Nanobody mutations against a Megalocytivirus CARD protein

A leucine lay at the middle of the binding site, with an aspartate-bearing stretch of helix to one side and a histidine to the other. The site belonged to a CARD domain-containing protein from Megalocytivirus, and the binder was a 116-residue nanobody. All structures and effects on binding described here came from computation, not experiment.

Target sequence: MCSAFSDYESVLRALRMSFLTEFADRHTLMLLMDGLVDVRMLMPDMMVAIKCDTNIRNWARKLIDNACRQGNKVSKVFMILSRSLQPTCAVSVKYASMITQ

Starting nanobody: QVQLQESGGGLVQAGGSLRLSCVASGRNYIISSAVWFRQAPGKERKFVAAIFRRGTDYAESVKGRFTISRDNAKNTVHLQMNSLKPEDTAVYYCHSWIRNLARFYWGKGTQVTVSS

In silico complex, binder last:
């Protein structure tokens, strides 16, 4: 085996419900979206579409699902940004354990 | 390493004003999006004010009294706090996106104490 291969997309999918519970805060999700747009992993038009929903939990759903759909690289960046934003949430703790293994 | 520094806290009488600042120490880092939170003793951290790529937002309890702004020339985010009340007493934290690091950071906090 050449090296351990991390499947960030699959891990992020498995943590979907934890993310929805822990990140369903309007201002936290606004920060996350601004960061994702700035690193070009969320299109500004998609951010506008997400924000049309009045239910903040749906913002979280759309953000994590969009990251997973874009594949492993975007899923990794999503986990990195989530960790810098809320280091104690399930996604962040899991990411920390993956990079220390 | 890089650290957000809040400043401008202190002791003030009710009705007074304070101006908080948030800056990334060290290199010339760019703060773009920022949120101020506050935490009173024994209570959970609560949202105060935010400045995003497009727009600002305020907690209902501070609307009309507090103003958030960003000085791009000095890479500083400010929170102007007017008409302060004892209820505003808390440690104030800045939580910001630093663009050239592509990461979010928390500051250590600055104490604001409003006496009656």
């Amino acid at each position: 085996m050449c090296s351990a291969f991390s499947d960030y997309e699959s891990v992020l999918r498995a943590l979907r419900m934890s993310f929805l519970t822990e990140f369903a805060d309007r201002h936290t999700l606004m920060l996350l979206m601004d960061g994702l747009v700035d690193v070009r992993m969320l299109m500004p038009d998609m951010m506008v579409a997400i924000k049309c929903d009045t239910n903040i939990r749906n913002w979280a759903r759309k953000l994590i699902d969009n990251a997973c759909r874009q594949g492993n690289k975007v899923s990794k960046v999503f986990m990195i940004l989530s960790r810098s934003l809320q280091p104690t949430c399930a996604v962040s703790v899991k990411y920390a354990s993956m990079i220390t293994q | 390493q890089v650290q957000l520094q809040e400043s401008g806290g202190g002791l003030v009488q009710a009705g007074g004003s304070l101006r908080l600042s948030c800056v990334a120490s060290g290199r010339n880092y760019i703060i773009s999006s920022a949120v101020w939170f506050r935490q009173a003793p024994g209570k959970e951290r609560k949202f105060v004010a935010a400045i995003f790529r497009r727009g600002t937002d305020y907690a209902e309890s501070v609307k009309g009294r507090f103003t958030i702004s960003r000085d791009n020339a000095k890479n500083t985010v400010h929170l102007q706090m007017n008409s302060l009340k004892p209820e505003d007493t808390a440690v104030y934290y800045c939580h910001s996106w630093i663009r050239n690091l592509a990461r979010f950071y928390w500051g250590k906090g600055t104490q604001v104490t409003v006496s009656s």

Numbering is sequential along each chain and follows no antibody scheme. At the start, the binder's Val35, Phe52, His95 and Phe104 surrounded that leucine, target Leu31. Binder Ser33 and Arg53 met target Asp34, while Trp97 and Arg99 met target Asp38. Each step made one mutation in the working design, the best binder up to that point.

Step 1. In a word, the prediction for F52W was worse. Binder residue 52, in CDR2, lay against target His27, Met30 and Leu31 as either phenylalanine or tryptophan. Hydrogen bonds from binder Arg53 to target Asp34 and binder Asp57 to target His27 disappeared, though binder Trp106 gained one to the backbone of target Leu85. The larger ring may have crowded its loop. Phe52 stayed.

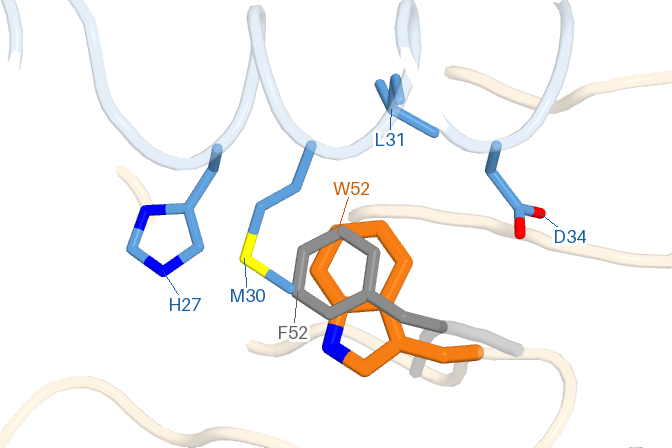
F52W beside target His27, Met30, Leu31 and Asp34, with the old side chain gray, the new one orange and target residues blue. Only one of the repeated predictions is pictured each time, with dashes for its possible hydrogen bonds; the text counts only contacts that most of the models share.

Step 2. Due to A102G, the modelled interaction was undermined. Ala102, in CDR3, had grazed target Val39 and Leu81, and glycine grazed only Leu81. Binder His95 came off target Leu31 and binder Arg103 off target Ser84, although His95 gained a hydrogen bond to the Ser84 backbone. Glycine's flexibility probably loosened the loop, so alanine was kept.

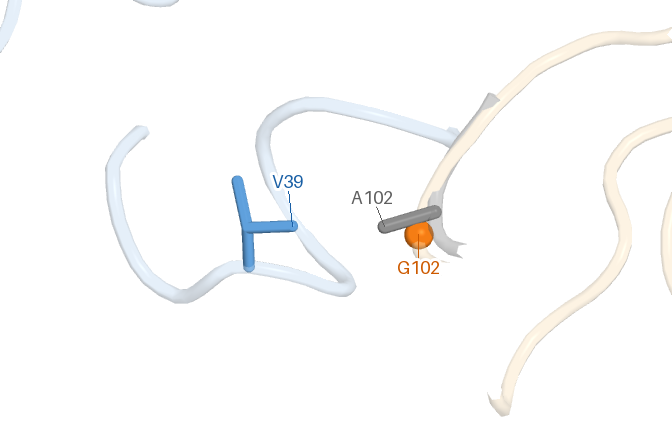
A102G near target Val39.

Step 3. The F52G variant's predicted affinity was far lower than that of the working design. Glycine left no side chain to cover target His27, Met30 and Leu31, and no reliable binding arrangement emerged. The ring seemed to be a main support of the interface, and it stayed.

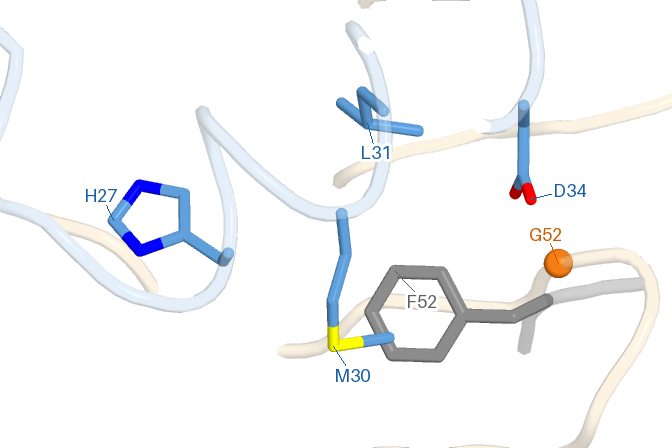
F52G with target His27, Met30, Leu31 and Asp34.

Step 4. With F52Y, the binder was predicted to hold the target more tightly. Tyrosine covered the same target residues, His27, Met30 and Leu31. Binder Phe37 now also leaned on target His27, and binder Asp57 on target Arg26, while Asp57 lost its hydrogen bond to His27 and binder His95 left target Leu31. A ring with a polar tip plausibly suited this partly polar patch, although the hydroxyl showed no bond of its own. F52Y entered the working design.

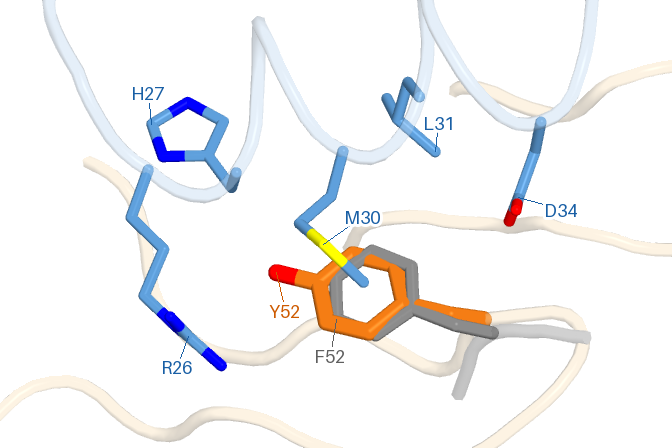
F52Y with target Arg26, His27, Met30, Leu31 and Asp34.

Step 5. The R53K form gripped the target about as tightly in the model. Like arginine, lysine at this CDR2 position lay against target Asp34, made a backbone hydrogen bond to it and formed a salt bridge with target Asp38. Either long, positive side chain apparently served this acidic stretch. Arg53 was retained.

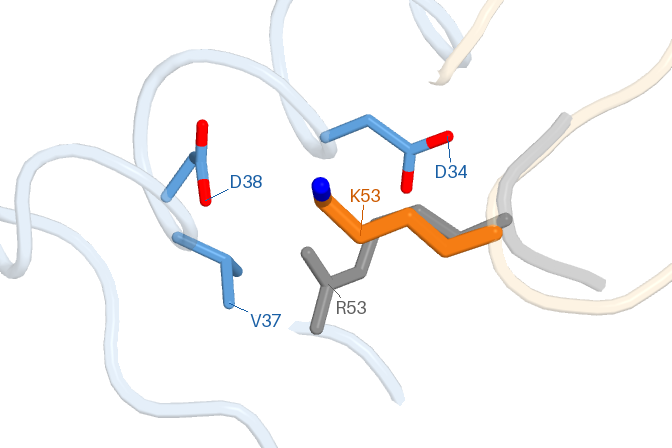
R53K beside target Asp34, Val37 and Asp38.

Step 6. The computed verdict on R103T was neutral. Arg103, in CDR3, had rested on target Ile80, whereas the shorter threonine only brushed target Ser84. The backbone hydrogen bond from binder Phe104 to Ser84 also went. Neither contact appeared essential, but with nothing gained, arginine remained.

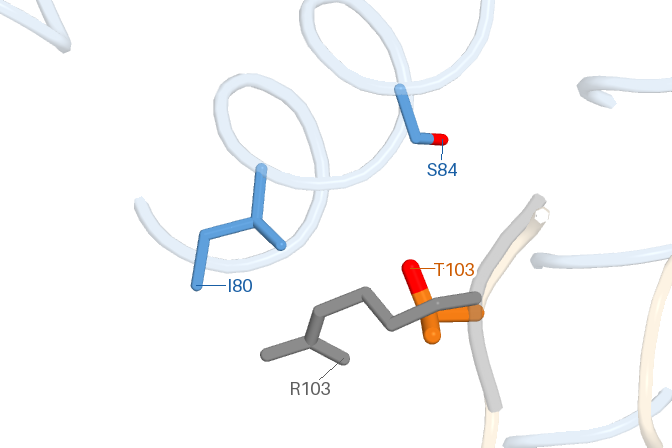
R103T near target Ile80 and Ser84.

Step 7. Due to W97Y, the predicted interaction was reinforced. Trp97, in CDR3, had spanned target Gly35, Asp38, Val39 and Leu81. Tyrosine kept the packing on Gly35 and Asp38 and the hydrogen bond to Asp38, but gave up Val39 and Leu81, and binder Arg53 lost its salt bridge to Asp38. These losses did not explain the gain, though the smaller ring may have sat more easily against the helix. W97Y joined the working design.

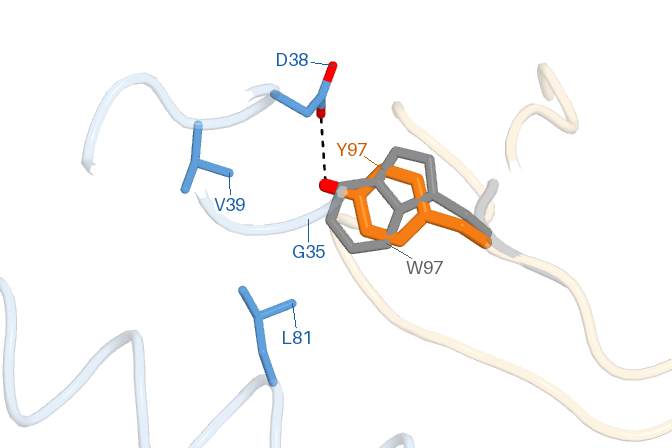
W97Y with target Gly35, Asp38, Val39 and Leu81.

Step 8. The S32T variant's expected affinity was about the same as the working design's. Neither serine nor threonine at this CDR1 position made lasting contact with the target, which probably left the extra methyl group with little to do. Binder Arg99 settled against target Asp38 without evident benefit. Ser32 stayed.

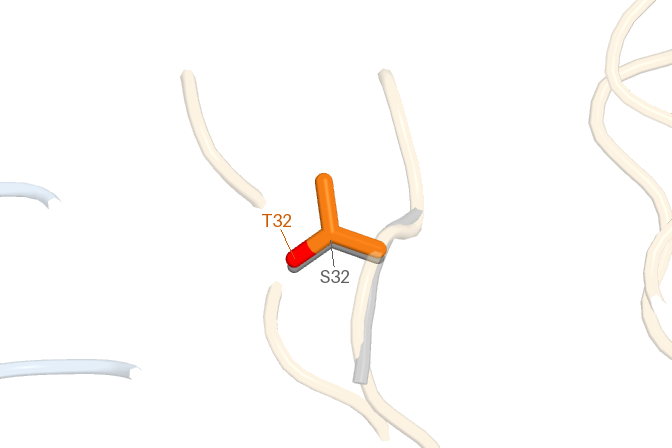
S32T, with no target residue near enough to show.

Step 9. With F104L, the binder was predicted to bind far less tightly. Phe104, in CDR3, had lain on target Leu31, Ser84 and Leu85, with a backbone hydrogen bond to Ser84. With leucine, the binder could not be placed with any confidence. Hydrophobicity alone seemed insufficient here, suggesting that the ring's breadth and flat shape mattered. Phenylalanine was kept.

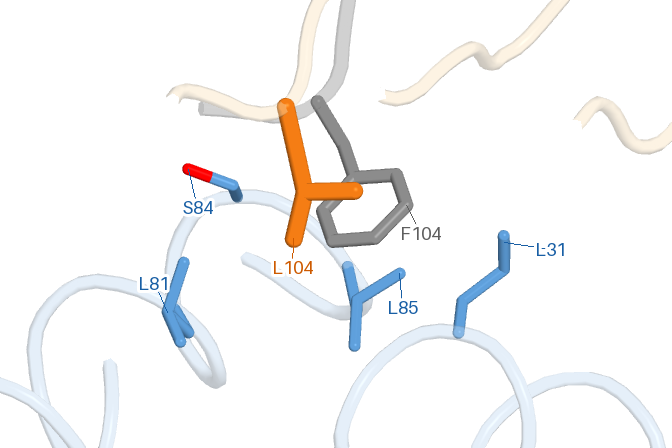
F104L with target Leu31, Leu81, Ser84 and Leu85.

Step 10. The R54I form held the target about as firmly in the prediction. Arginine and isoleucine at this CDR2 position both just skimmed target Met30. Trading a charge for a hydrophobic group probably mattered little because the residue sat at the rim. Arg54 remained.

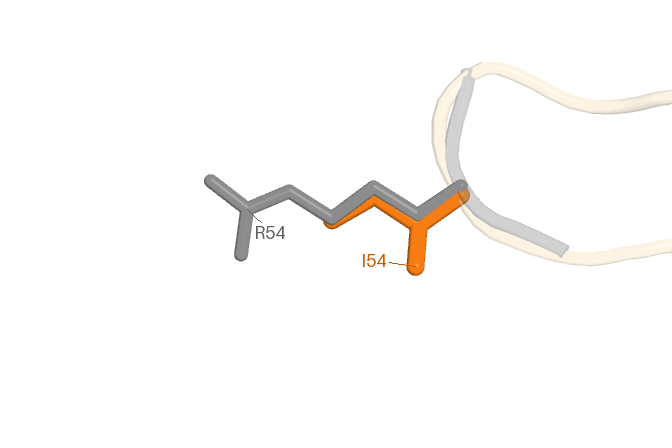
R54I, with no target residue close enough to draw.

Step 11. Summed up briefly, the prediction for Y52V was much worse. The binder's tyrosine had covered target His27, Met30 and Leu31, and valine yielded no dependable model of the complex. A short, branched side chain presumably could not span the patch, consistent with the result for glycine. Tyr52 stayed.

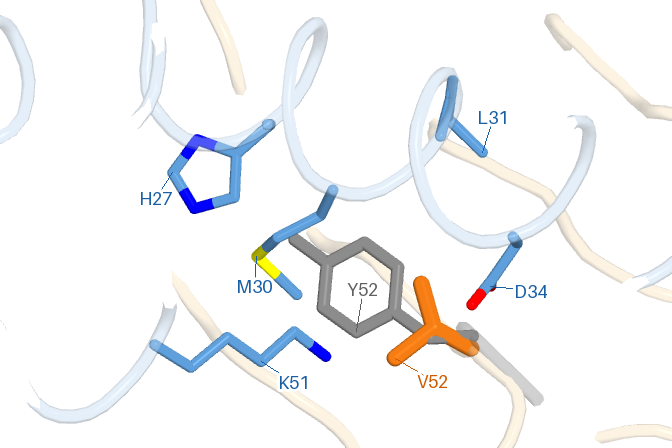
Y52V with target His27, Met30, Leu31, Asp34 and Lys51.

Step 12. Due to F104R, the computed interaction was severely undermined. The binder's ring on target Leu31, Ser84 and Leu85 gave way to a flexible, charged chain, and the binder found no convincing position. Burying a charge among leucines is costly, but leucine had fared badly too, so loss of the ring was the likelier common cause. Phe104 was retained.

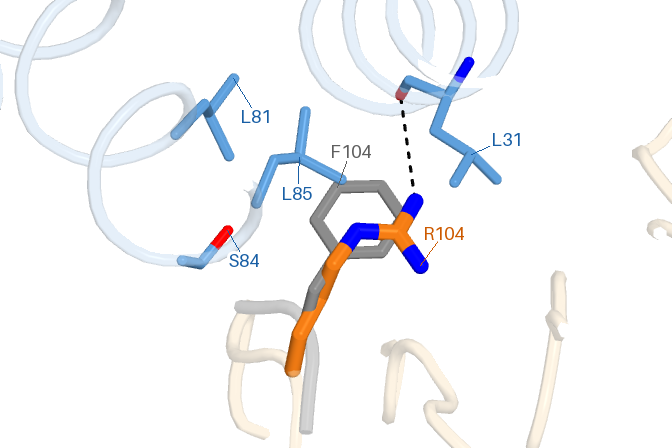
F104R with target Leu31, Leu81, Ser84 and Leu85.

Step 13. The A34T variant's predicted affinity was higher than the working design's. Binder residue 34, in CDR1, only grazed target Leu31 before and after. Elsewhere, binder Tyr52 exchanged its packing on target His27 for a hydrogen bond, binder Phe104 reached target Leu81, and binder Asp57 eased away from target Arg26. Threonine probably acted indirectly, adjusting how the two rings met the target. A34T became part of the working design.

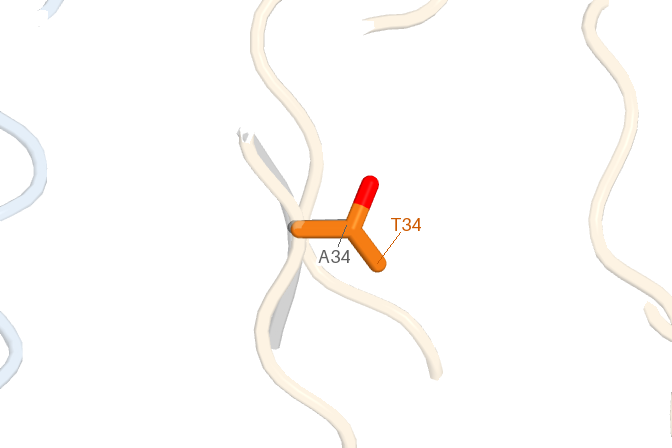
A34T, with no target residue within drawing range.

Step 14. With Y52F, modelled binding was far weaker. Removing the hydroxyl ended the hydrogen bond to target His27, and the binder took up a different orientation, with Phe52 against target Ile80, Arg83, Tyr95 and Ile99. Phenylalanine had supported the original arrangement in the starting design, so the hydroxyl seemed to matter more once binder Thr34 and Tyr97 were present. Tyrosine stayed.

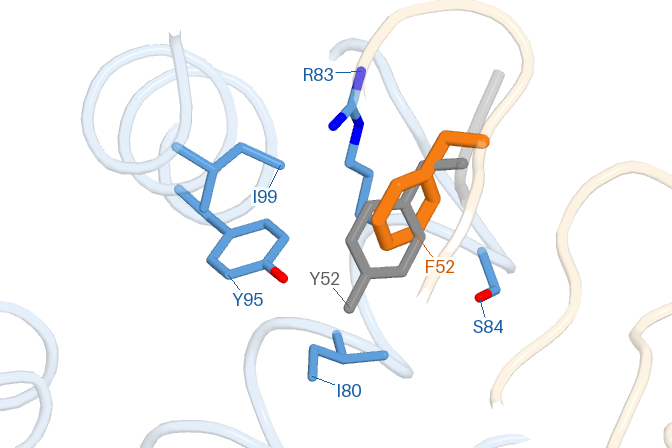
Y52F with target Ile80, Arg83, Ser84, Tyr95 and Ile99, the old binder overlaid on the new pose.

Step 15. The R54S form was computed to grip the target about as tightly. Binder Arg54 had no persistent target contact by then, while serine formed a hydrogen bond to target Lys51. An exposed bond competes with water, which may be why it added nothing clear. Arg54 was kept.

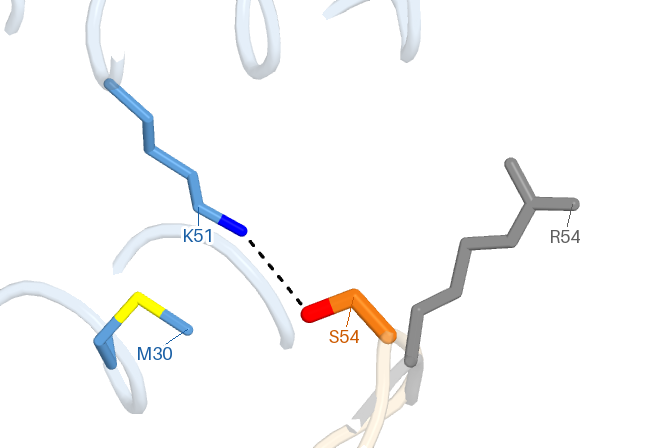
R54S near target Met30 and Lys51.

Step 16. Put briefly, the prediction for F104S was much worse. Phe104 had covered target Leu31, Leu81, Ser84 and Leu85, but serine made only glancing contact with target Asp25 and His27 as the binder shifted. Binder Val35 slid from target Leu31 to His27, binder Phe47 left His27, and binder Arg54 met target Asp34 and Val37 while binder Ser33 stopped packing on Asp34. The ring had apparently kept the whole interface in register, and it remained.

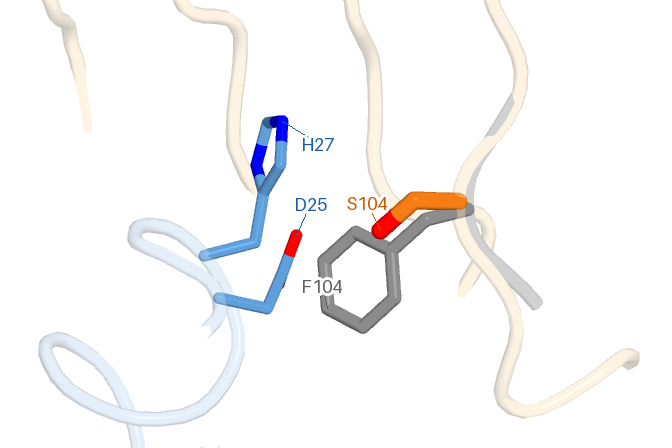
F104S with target Asp25 and His27, the old binder overlaid on the new pose.

Step 17. Due to T34M, the predicted interaction was greatly weakened. Methionine, like threonine, only skimmed target Leu31. Binder Val35, Phe37 and Tyr52 now pressed on target His27, but the Tyr52 hydrogen bond to it was lost. The long side chain may have disturbed the geometry that threonine supported, so that added packing could not compensate. Thr34 stayed.

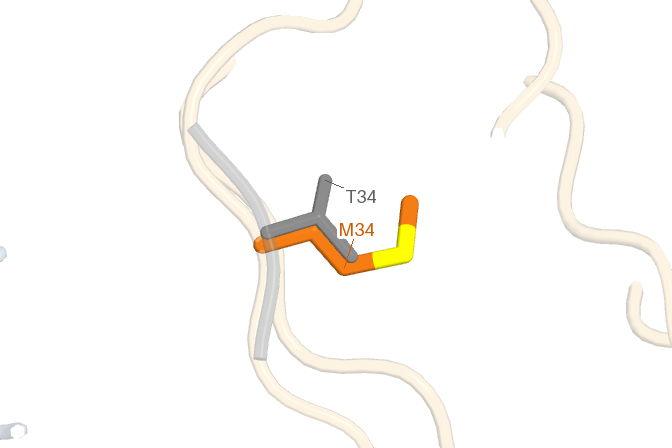
T34M, with no target residue near enough to show.

The best design overall carried A34T, F52Y and W97Y. It was predicted to bind far better than the starting nanobody, with a confidently modelled interface.

Final nanobody: QVQLQESGGGLVQAGGSLRLSCVASGRNYIISSTVWFRQAPGKERKFVAAIYRRGTDYAESVKGRFTISRDNAKNTVHLQMNSLKPEDTAVYYCHSYIRNLARFYWGKGTQVTVSS

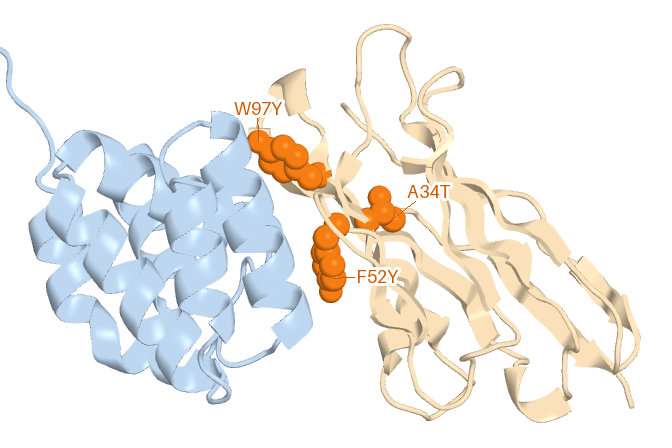
The final complex, with the target pale blue, the binder pale orange and side chains that differ from the start as orange spheres.

Against this target, the predictions favored aromatic rings on both sides of target Leu31. Binder position 104 did best with phenylalanine, covering target Leu31, Leu81, Ser84 and Leu85. Position 52 did best with tyrosine, lying on target Met30 and Leu31 and hydrogen bonding to His27. Small, aliphatic or charged substitutes, wherever tried at these two positions, sharply lowered predicted binding, and tryptophan at 52 did worse than phenylalanine.

Along target Asp34 and Asp38, the models favored tyrosine over tryptophan at binder position 97 and accepted arginine or lysine at 53. Binder Ser33 and Arg99 also bonded to these aspartates but were never varied. Binder positions 32, 54 and 103 tolerated the changes tried. Two binder positions with little target contact still mattered: the predictions favored threonine at 34, where methionine was very costly, and alanine over glycine at 102.